The target is a carboxypeptidase regulatory-like domain-containing protein from Gemmata, and the sequence here may be just one domain of it.

Target: MSTDIRLARALALALVPALAAGCTRGEGGHPTAGQVVWSGGQLGGHFVEVTRVDDLSVRGFGTIGPDGRFALERLVDGKTVPGLPPGEYQARLILTDEGDGQAKKPNVPARYLDQKTAGWRVTVPAPGDVTLTVAPK

Starting binder, a 78-residue minibinder: SVYEMAEEIRKIVENIEELLREARDTEEGRIKIRRLLYIGGMYLEEVREHATPEERRELQDYLDYLEEALRELRRAAQ

Structure prediction before any mutation:
Amino acid sequence: MSTDIRLARALALALVPALAAGCTRGEGGHPTAGQVVWSGGQLGGHFVEVTRVDDLSVRGFGTIGPDGRFALERLVDGKTVPGLPPGEYQARLILTDEGDGQAKKPNVPARYLDQKTAGWRVTVPAPGDVTLTVAPK
Amino acid sequence: SVYEMAEEIRKIVENIEELLREARDTEEGRIKIRRLLYIGGMYLEEVREHATPEERRELQDYLDYLEEALRELRRAAQ
Repeated sequence: MSTDIRLARALALALVPALAAGCTRGEGGHPTAGQVVWSGGQLGGHFVEVTRVDDLSVRGFGTIGPDGRFALERLVDGKTVPGLPPGEYQARLILTDEGDGQAKKPNVPARYLDQKTAGWRVTVPAPGDVTLTVAPK
Repeated sequence: SVYEMAEEIRKIVENIEELLREARDTEEGRIKIRRLLYIGGMYLEEVREHATPEERRELQDYLDYLEEALRELRRAAQ
């Protein structure tokens, strides 16, 4: 049975007024790309997330390709657009249940799943490619 | 703010609906839908974790609606 998602959403939107006073502005984004380096396996299909240290609502996401490369995108109006606002960011890995064609999650050390413990910093604008190295332990 | 994150979830839901109409038959479209579903779920968890008691009370019905919308879209995307 299909719940009419459009009707349910329209009714709910009519009942809940828009609370956002601050629209997410489409600030210019600086291209920010790099790679995750890990000798323990493949991270393709999983994500890198970066969070700006002075404003945790400012975030970027990058899908990791089969070669470990990623390009960071930000959300604008619920869509991902390339680039990040300038600033200092902390990074972490996001492991999905449905990674790039594989159901098993990589056995990445848990420290890299939390930006506070991963030890990764990304400065935007970046002087070059960002390298995020996963240590063996 | 948690209000801005909740509004981003709503926009994500709308974009997934558009992708389901326009691009579900392509591998690229299915990948985009999957990514947005994960991001929406993460934002929902973050709003619930970081909202103050008063913010949670104000957003409770809206967050429940967004959660159900994401759940329905997840099923539709399979």

Every structure and every outcome below is a computer prediction; nothing was measured in the lab.

What happens when a tyrosine in the middle of helix 2 becomes a methionine? The mutation is Y38M. In the starting design, the binder's Y38 packs against the target's F47 and T96 and hydrogen-bonds to the backbone of D97.

Prediction: the new design is far superior by the score and becomes the template. M38 keeps F47, swaps T96 and D97 for I94, and the binder settles into a shifted pose in which E8 and I12 both reach the target's L75. A flexible, nonpolar side chain probably suits the greasy F47 and I94 well.

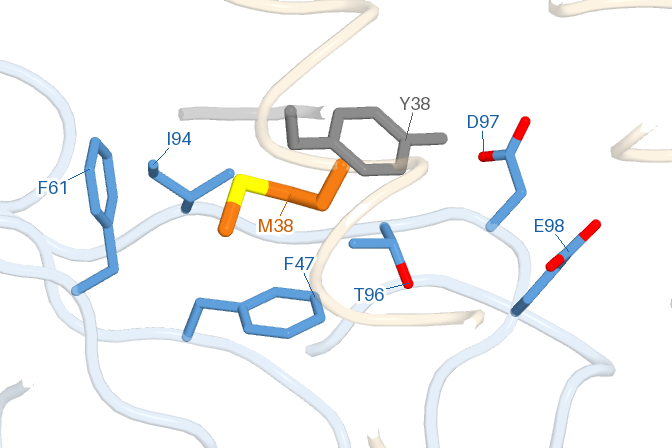
Y38M in close-up, with the old side chain in gray, the new one in orange and target residues, including F47, I94 and D97, in blue. These views use one predicted model apiece and draw its polar contacts as dashes; a bond that most other predictions lack is treated as absent in the text.

Can helix 2 trade a leucine for a polar residue and a glutamate for an aromatic one? This design carries L36Q and E46Y. L36 sits loosely near the target's L75, G78, K79 and T80, while E46 forms a salt bridge with R59, though it also lies close to the like-charged E49.

Prediction: inferior by the score, so the template stands. Q36 gains a hydrogen bond to the backbone of G78, and Y46 packs on L56 and R59. Elsewhere, N15 loses its hydrogen bonds to the backbone of D77 and G78. Giving up the charge pairing with R59 may also cost something, but the two mutations can't be separated.

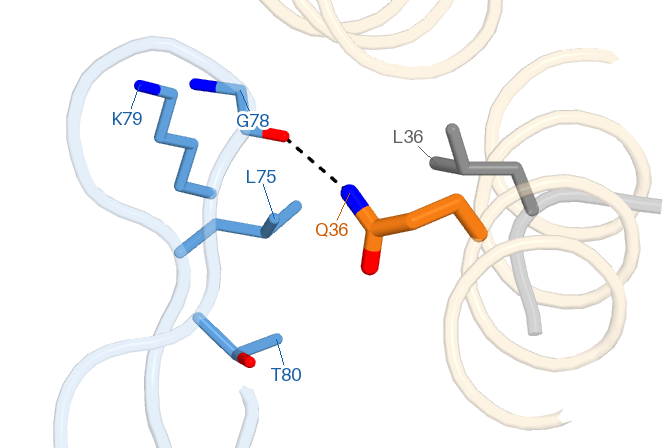
L36Q in close-up, beside the target's L75, G78, K79 and T80.

Does it matter if a nonpolar residue near the start of helix 2 turns small and polar? The mutation is I31T, and I31 makes only light contact with the target's T63.

Prediction: this one is inferior by the score, and the template is kept. T31 has no lasting contact with the target, the pose shifts, and the binder's R35 loses a hydrogen bond to T80. The likely reason is that threonine offers less nonpolar surface than isoleucine at this spot.

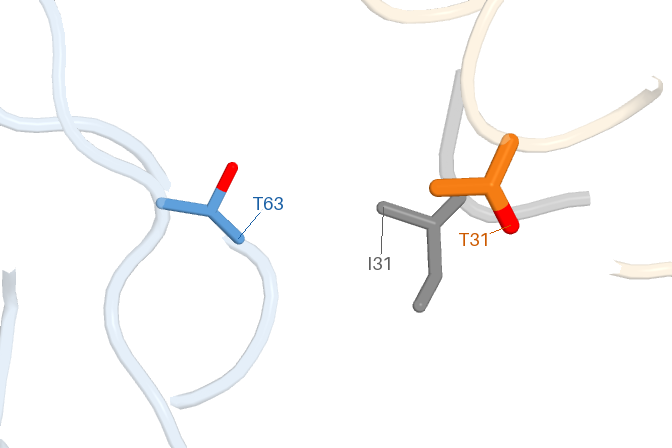
I31T in close-up, with the target's T63.

What if a tyrosine loses its hydroxyl while a leucine on helix 3 is trimmed? The mutations are Y43F and L73V. In the template, Y43 on helix 2 packs on the target's L75, and L73 has no steady contact with the target.

Prediction: superior by the score, and both mutations are carried forward. F43 still packs on L75 and V73 still touches nothing on the target, so the contacts don't explain the gain. Phenylalanine may simply be at ease in nonpolar surroundings, but L73V could be contributing too.

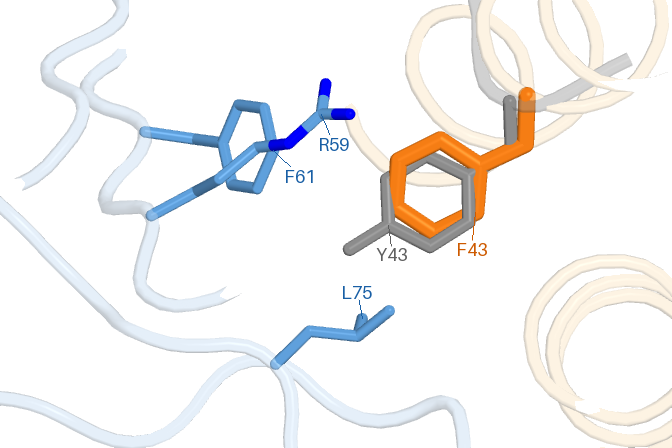
Y43F in close-up, with the target's R59, F61 and L75.

Is a well-connected arginine worth more than a plain leucine? The mutation is R35L, on helix 2. R35 looks busy: it packs on the target's F47 and T80, hydrogen-bonds to T63 and T80, and forms a salt bridge with E73.

Prediction: by the score the leucine design is superior, and it becomes the template. L35 keeps the packing on F47 and T80. The polar work passes to the neighboring K32, which now forms a salt bridge with E73 and hydrogen-bonds to T80. One positive charge may be enough for E73, leaving position 35 free to be nonpolar.

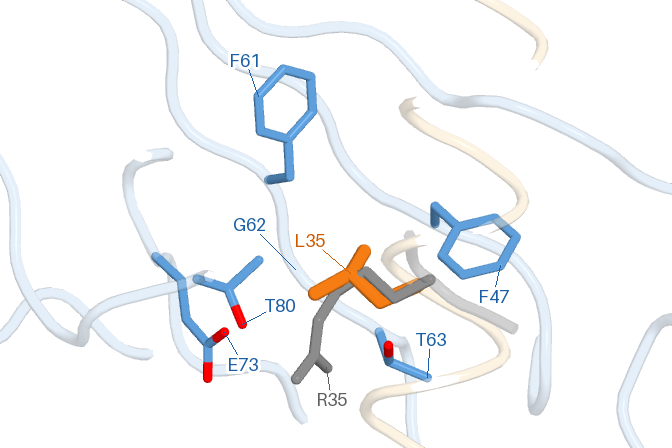
R35L in close-up, with target residues including F47, T63, E73 and T80.

Can the charge at the start of helix 1 be reversed? The mutation is E8K. E8 packs on the target's L75 and D77 and hydrogen-bonds to the backbone of D77 and G78.

Prediction: the two designs are level by the score, and the template remains. K8 holds no steady contact with the target, so a whole set of modelled contacts disappears with little effect. The contacts don't explain that, although a positive charge in the neighborhood of D77 may offer some compensation.

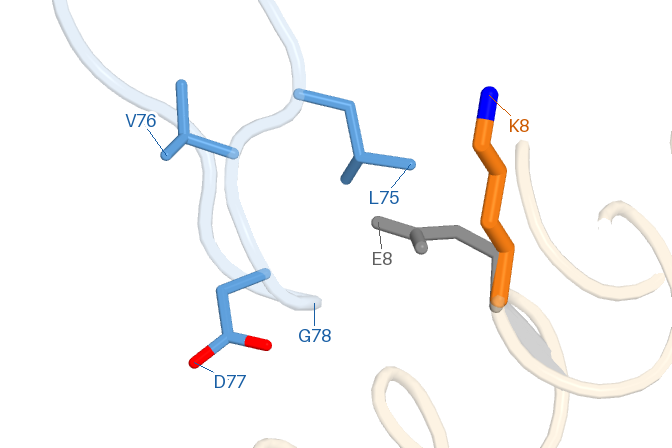
E8K in close-up, with the target's L75, V76, D77 and G78.

Does it matter which positive residue faces an aspartate? The mutation is K11R, on helix 1. K11 packs on the target's D77 and forms a salt bridge with it.

Prediction: there is no real difference by the score, and the template is unchanged. R11 still packs on D77, though the salt bridge is no longer seen. Since arginine keeps the positive charge, its general attraction to D77 probably survives.

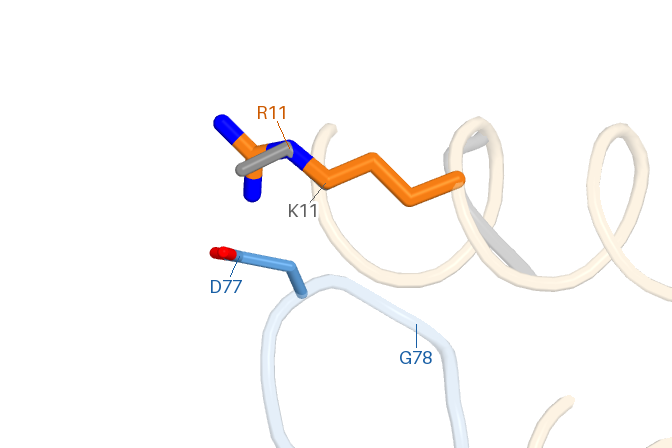
K11R in close-up, with the target's D77 and G78.

How much do two charged positions care about size when their charge stays the same? This design combines K32R and E46D, both on helix 2. K32 forms a salt bridge with the target's E73 and hydrogen-bonds to T80, through both its side chain and its backbone. E46 forms a salt bridge with R59.

Prediction: inferior by the score, so neither mutation is kept. Strikingly, R32 and D46 retain every one of those contacts, which therefore don't explain the drop. Arginine is bulkier than lysine and aspartate shorter than glutamate, so fit may matter here, but which change is to blame is unknown.

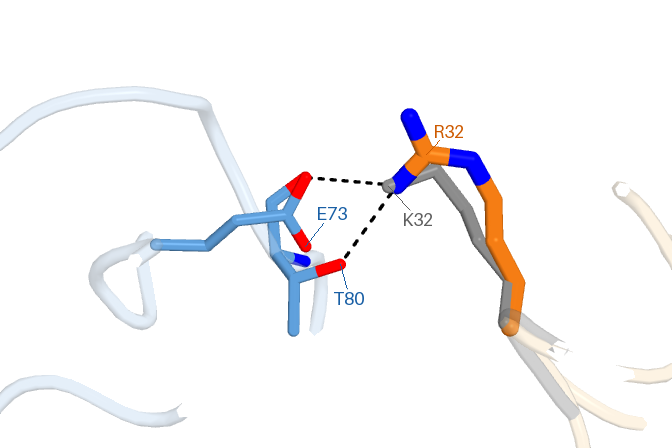
K32R in close-up, with the target's E73 and T80.

Would tyrosine work at position 38 now that its surroundings have changed? The mutations are M38Y, which restores the starting residue, and A76E, near the end of helix 3. M38 packs on the target's F47 and I94; A76 touches nothing on the target.

Prediction: the pair is inferior by the score, and the template stays. Y38 packs on the same two residues, and E76 makes no steady contact. R34 gains a hydrogen bond to T96, while F43 gives up F61 as L35 takes it on. Tyrosine's extra bulk and polarity may suit this nonpolar spot less well, though A76E might share the blame.

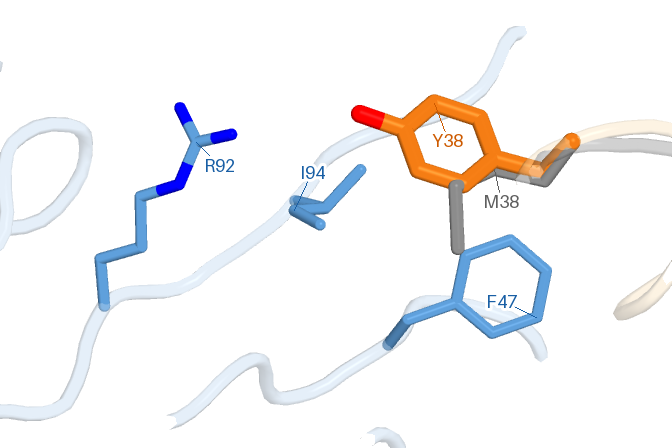
M38Y in close-up, with the old binder laid onto the new pose and the target's F47, R92 and I94 shown.

What does a charge reversal do at the edge of the interface? The mutation is R34E, on helix 2. R34 sits only loosely near the target's G45, F47 and E98.

Prediction: the new design is far inferior by the score, and the template holds. E34 is left with slight contact to F47, and the pose shifts so that L35 and M38 both pack on F61. The large drop looks out of proportion to such light contacts, but replacing a positive charge with a negative one near E98 is a plausible cause.

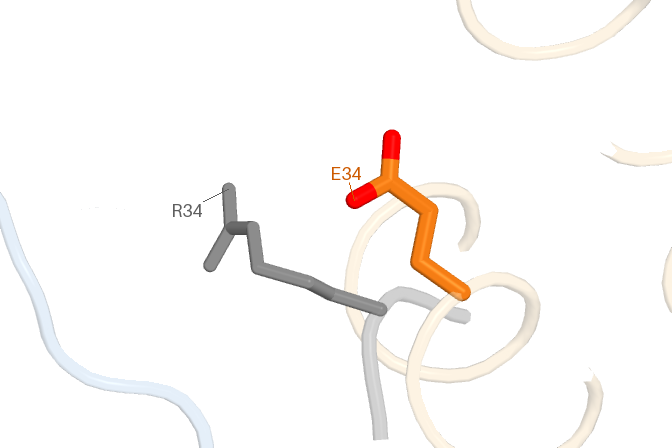
R34E in close-up, with the old binder laid onto the new pose and no target residue close enough to be drawn.

Can two charged contacts be rewritten together? The mutations are E8R on helix 1 and K32S on helix 2. E8 packs on the target's L75 and D77 and hydrogen-bonds to the backbone of D77 and G78; K32 pairs with E73 and hydrogen-bonds to T80.

Prediction: by the score this is an inferior design, and the template is retained. Neither R8 nor S32 holds a steady contact, and the pose shifts. Serine is short and uncharged, so it can't replace the salt bridge to E73. That may be the larger loss, given that E8K alone changed little, but E8R itself was not tested separately.

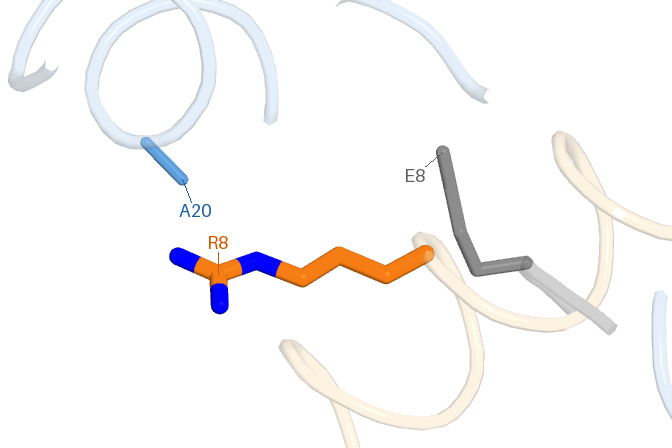
E8R in close-up, with the old binder laid onto the new pose and the target's A20 shown.

Does a nonpolar position on helix 2 care about the shape of its side chain? The mutation is M42I, and M42 packs on the target's F61.

Prediction: the score puts the two about even, and the template stays as it is. I42 packs on I94 instead, while M38 picks up F61. Both side chains are nonpolar, and the greasy patch seems able to accept either.

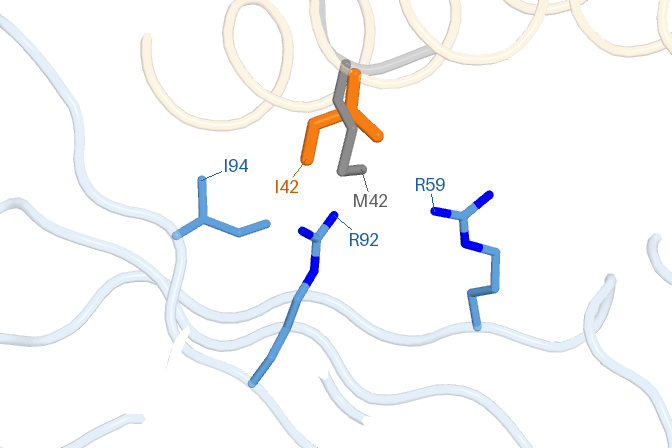
M42I in close-up, with the old binder laid onto the new pose and the target's R59, R92 and I94 shown.

Is there room for large aromatic residues on helix 1? The mutations are I12W and N15Y. I12 packs on the target's L75 and G78; N15 packs on G78 and K79 and hydrogen-bonds to the backbone of D77 and G78.

Prediction: far inferior by the score, and the template is untouched. W12 keeps only G78 and Y15 only K79. The pose shifts, and E8 and K11 lose contacts as well. Two bulky rings probably crowd this stretch, though their separate effects aren't known.

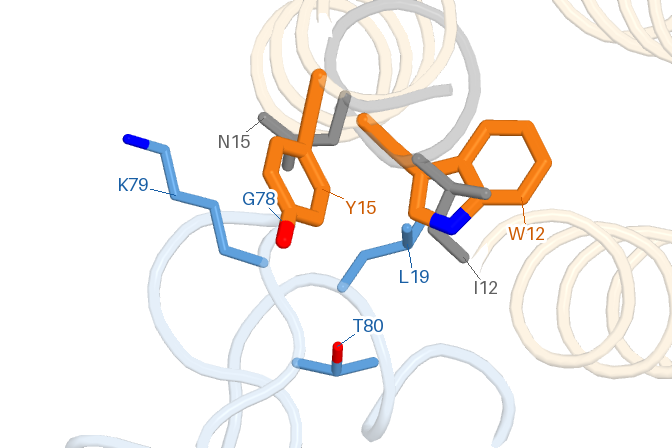
I12W and N15Y in close-up, with the old binder laid onto the new pose and the target's L19, G78, K79 and T80 shown.

Can nonpolar surface be moved from one helix 2 position to another? The mutations are R34L and F43A. R34 lies loosely near the target's G45, F47 and E98, while F43 packs on F61 and L75.

Prediction: inferior by the score, with nothing carried forward. L34 now packs on F47, but A43 is down to a faint contact with L15. L35 and M38 move onto F61 in a shifted pose. Alanine is probably too small to replace the phenylalanine, and the lost positive charge at 34 may hurt too.

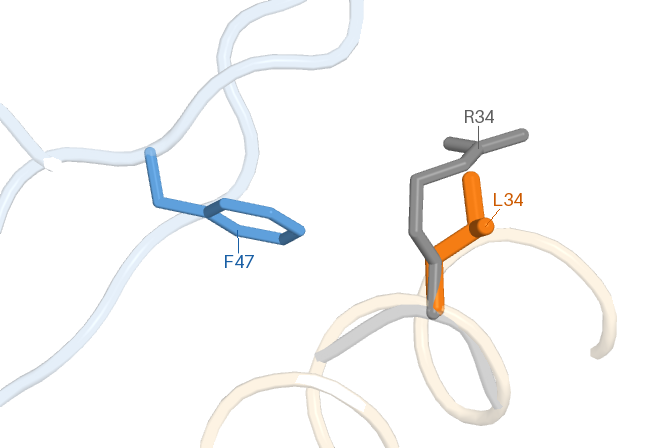
R34L in close-up, with the old binder laid onto the new pose and the target's F47 shown.

Would a second lysine beside K32 strengthen the grip on E73? The mutation is L35K. L35 packs on the target's F47 and T80.

Prediction: the lysine version is inferior by the score, and the template remains. K35 keeps F47 and does form a salt bridge with E73, but K32 loses its own salt bridge there and its hydrogen bonds to T80. The two lysines probably compete for one negative charge, at the expense of nonpolar packing.

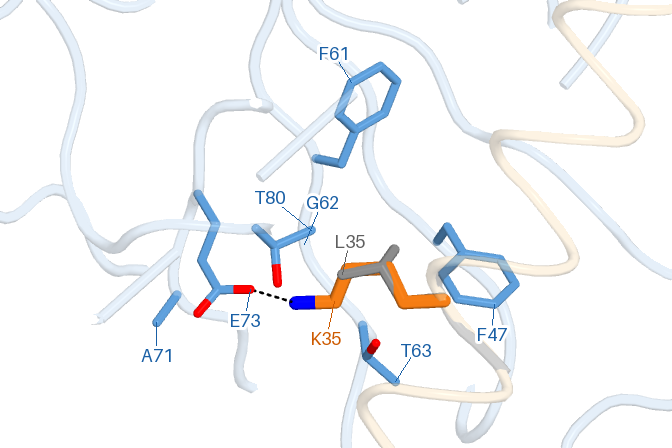
L35K in close-up, with target residues including F47, F61, E73 and T80.

Could position 32 be nonpolar instead? The mutation is K32I, replacing the lysine that pairs with the target's E73 and hydrogen-bonds to T80.

Prediction: far inferior by the score, so K32 stays. The model gives no reliable placement for this binder, so I32's contacts can't be read. Isoleucine has no charge to offer E73, which is the likeliest reason.

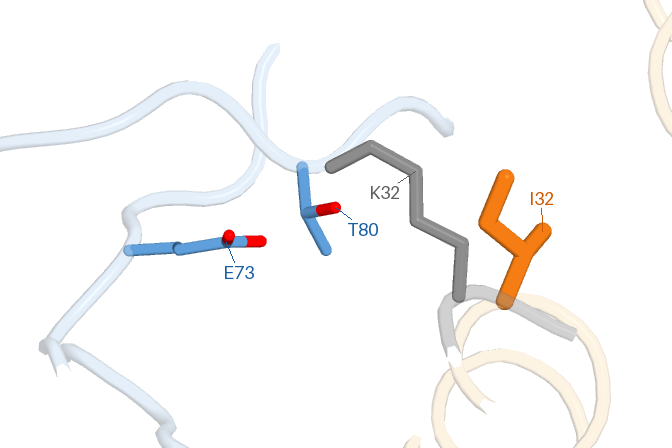
K32I in close-up, with the variant laid onto the earlier design's pose and the target's E73 and T80 shown.

The best design overall is therefore the starting binder with Y38M, Y43F, L73V and R35L, and it is predicted to be far superior to the start.

Final design: SVYEMAEEIRKIVENIEELLREARDTEEGRIKIRLLLMIGGMFLEEVREHATPEERRELQDYLDYLEEALREVRRAAQ

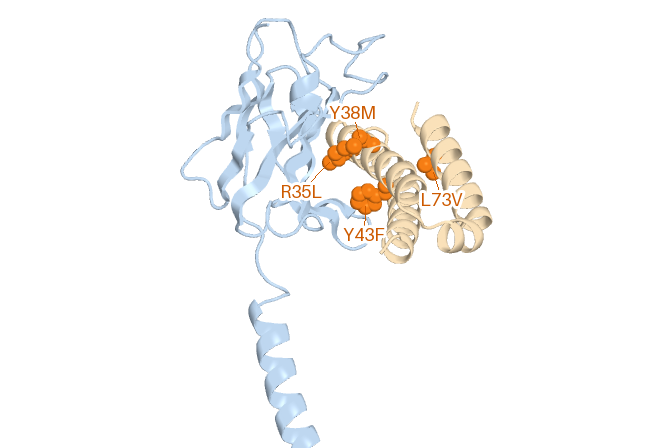
The whole final complex, with the target in pale blue, the binder in pale orange and the side chains that differ from the start as orange spheres.

What does this target want from a binder? The predictions favor a mostly nonpolar face on helix 2, set against the target's F47, F61, L75 and I94. Position 38 favors methionine, 35 favors leucine over either charged residue tried, and 42 accepts methionine or isoleucine. Position 43 seems to want an aromatic ring, though both changes there came with a partner. I31 is better left nonpolar.

Around that face, charge needs placing with care. K32, opposite E73, is the clearest case: every replacement ranked lower, though only isoleucine was tried alone. R34 is best kept positive, and certainly not made negative, near E98. E46 pairs with R59, but its replacements were tested only in combination. On helix 1, K11 can be lysine or arginine beside D77, and E8 tolerates lysine. I12 and N15, which meet the D77 to K79 stretch, are best spared large aromatics, at least as a pair. The broader caution is that adding a contact, as L35K does, is no gain in these predictions if it unsettles a better one next door.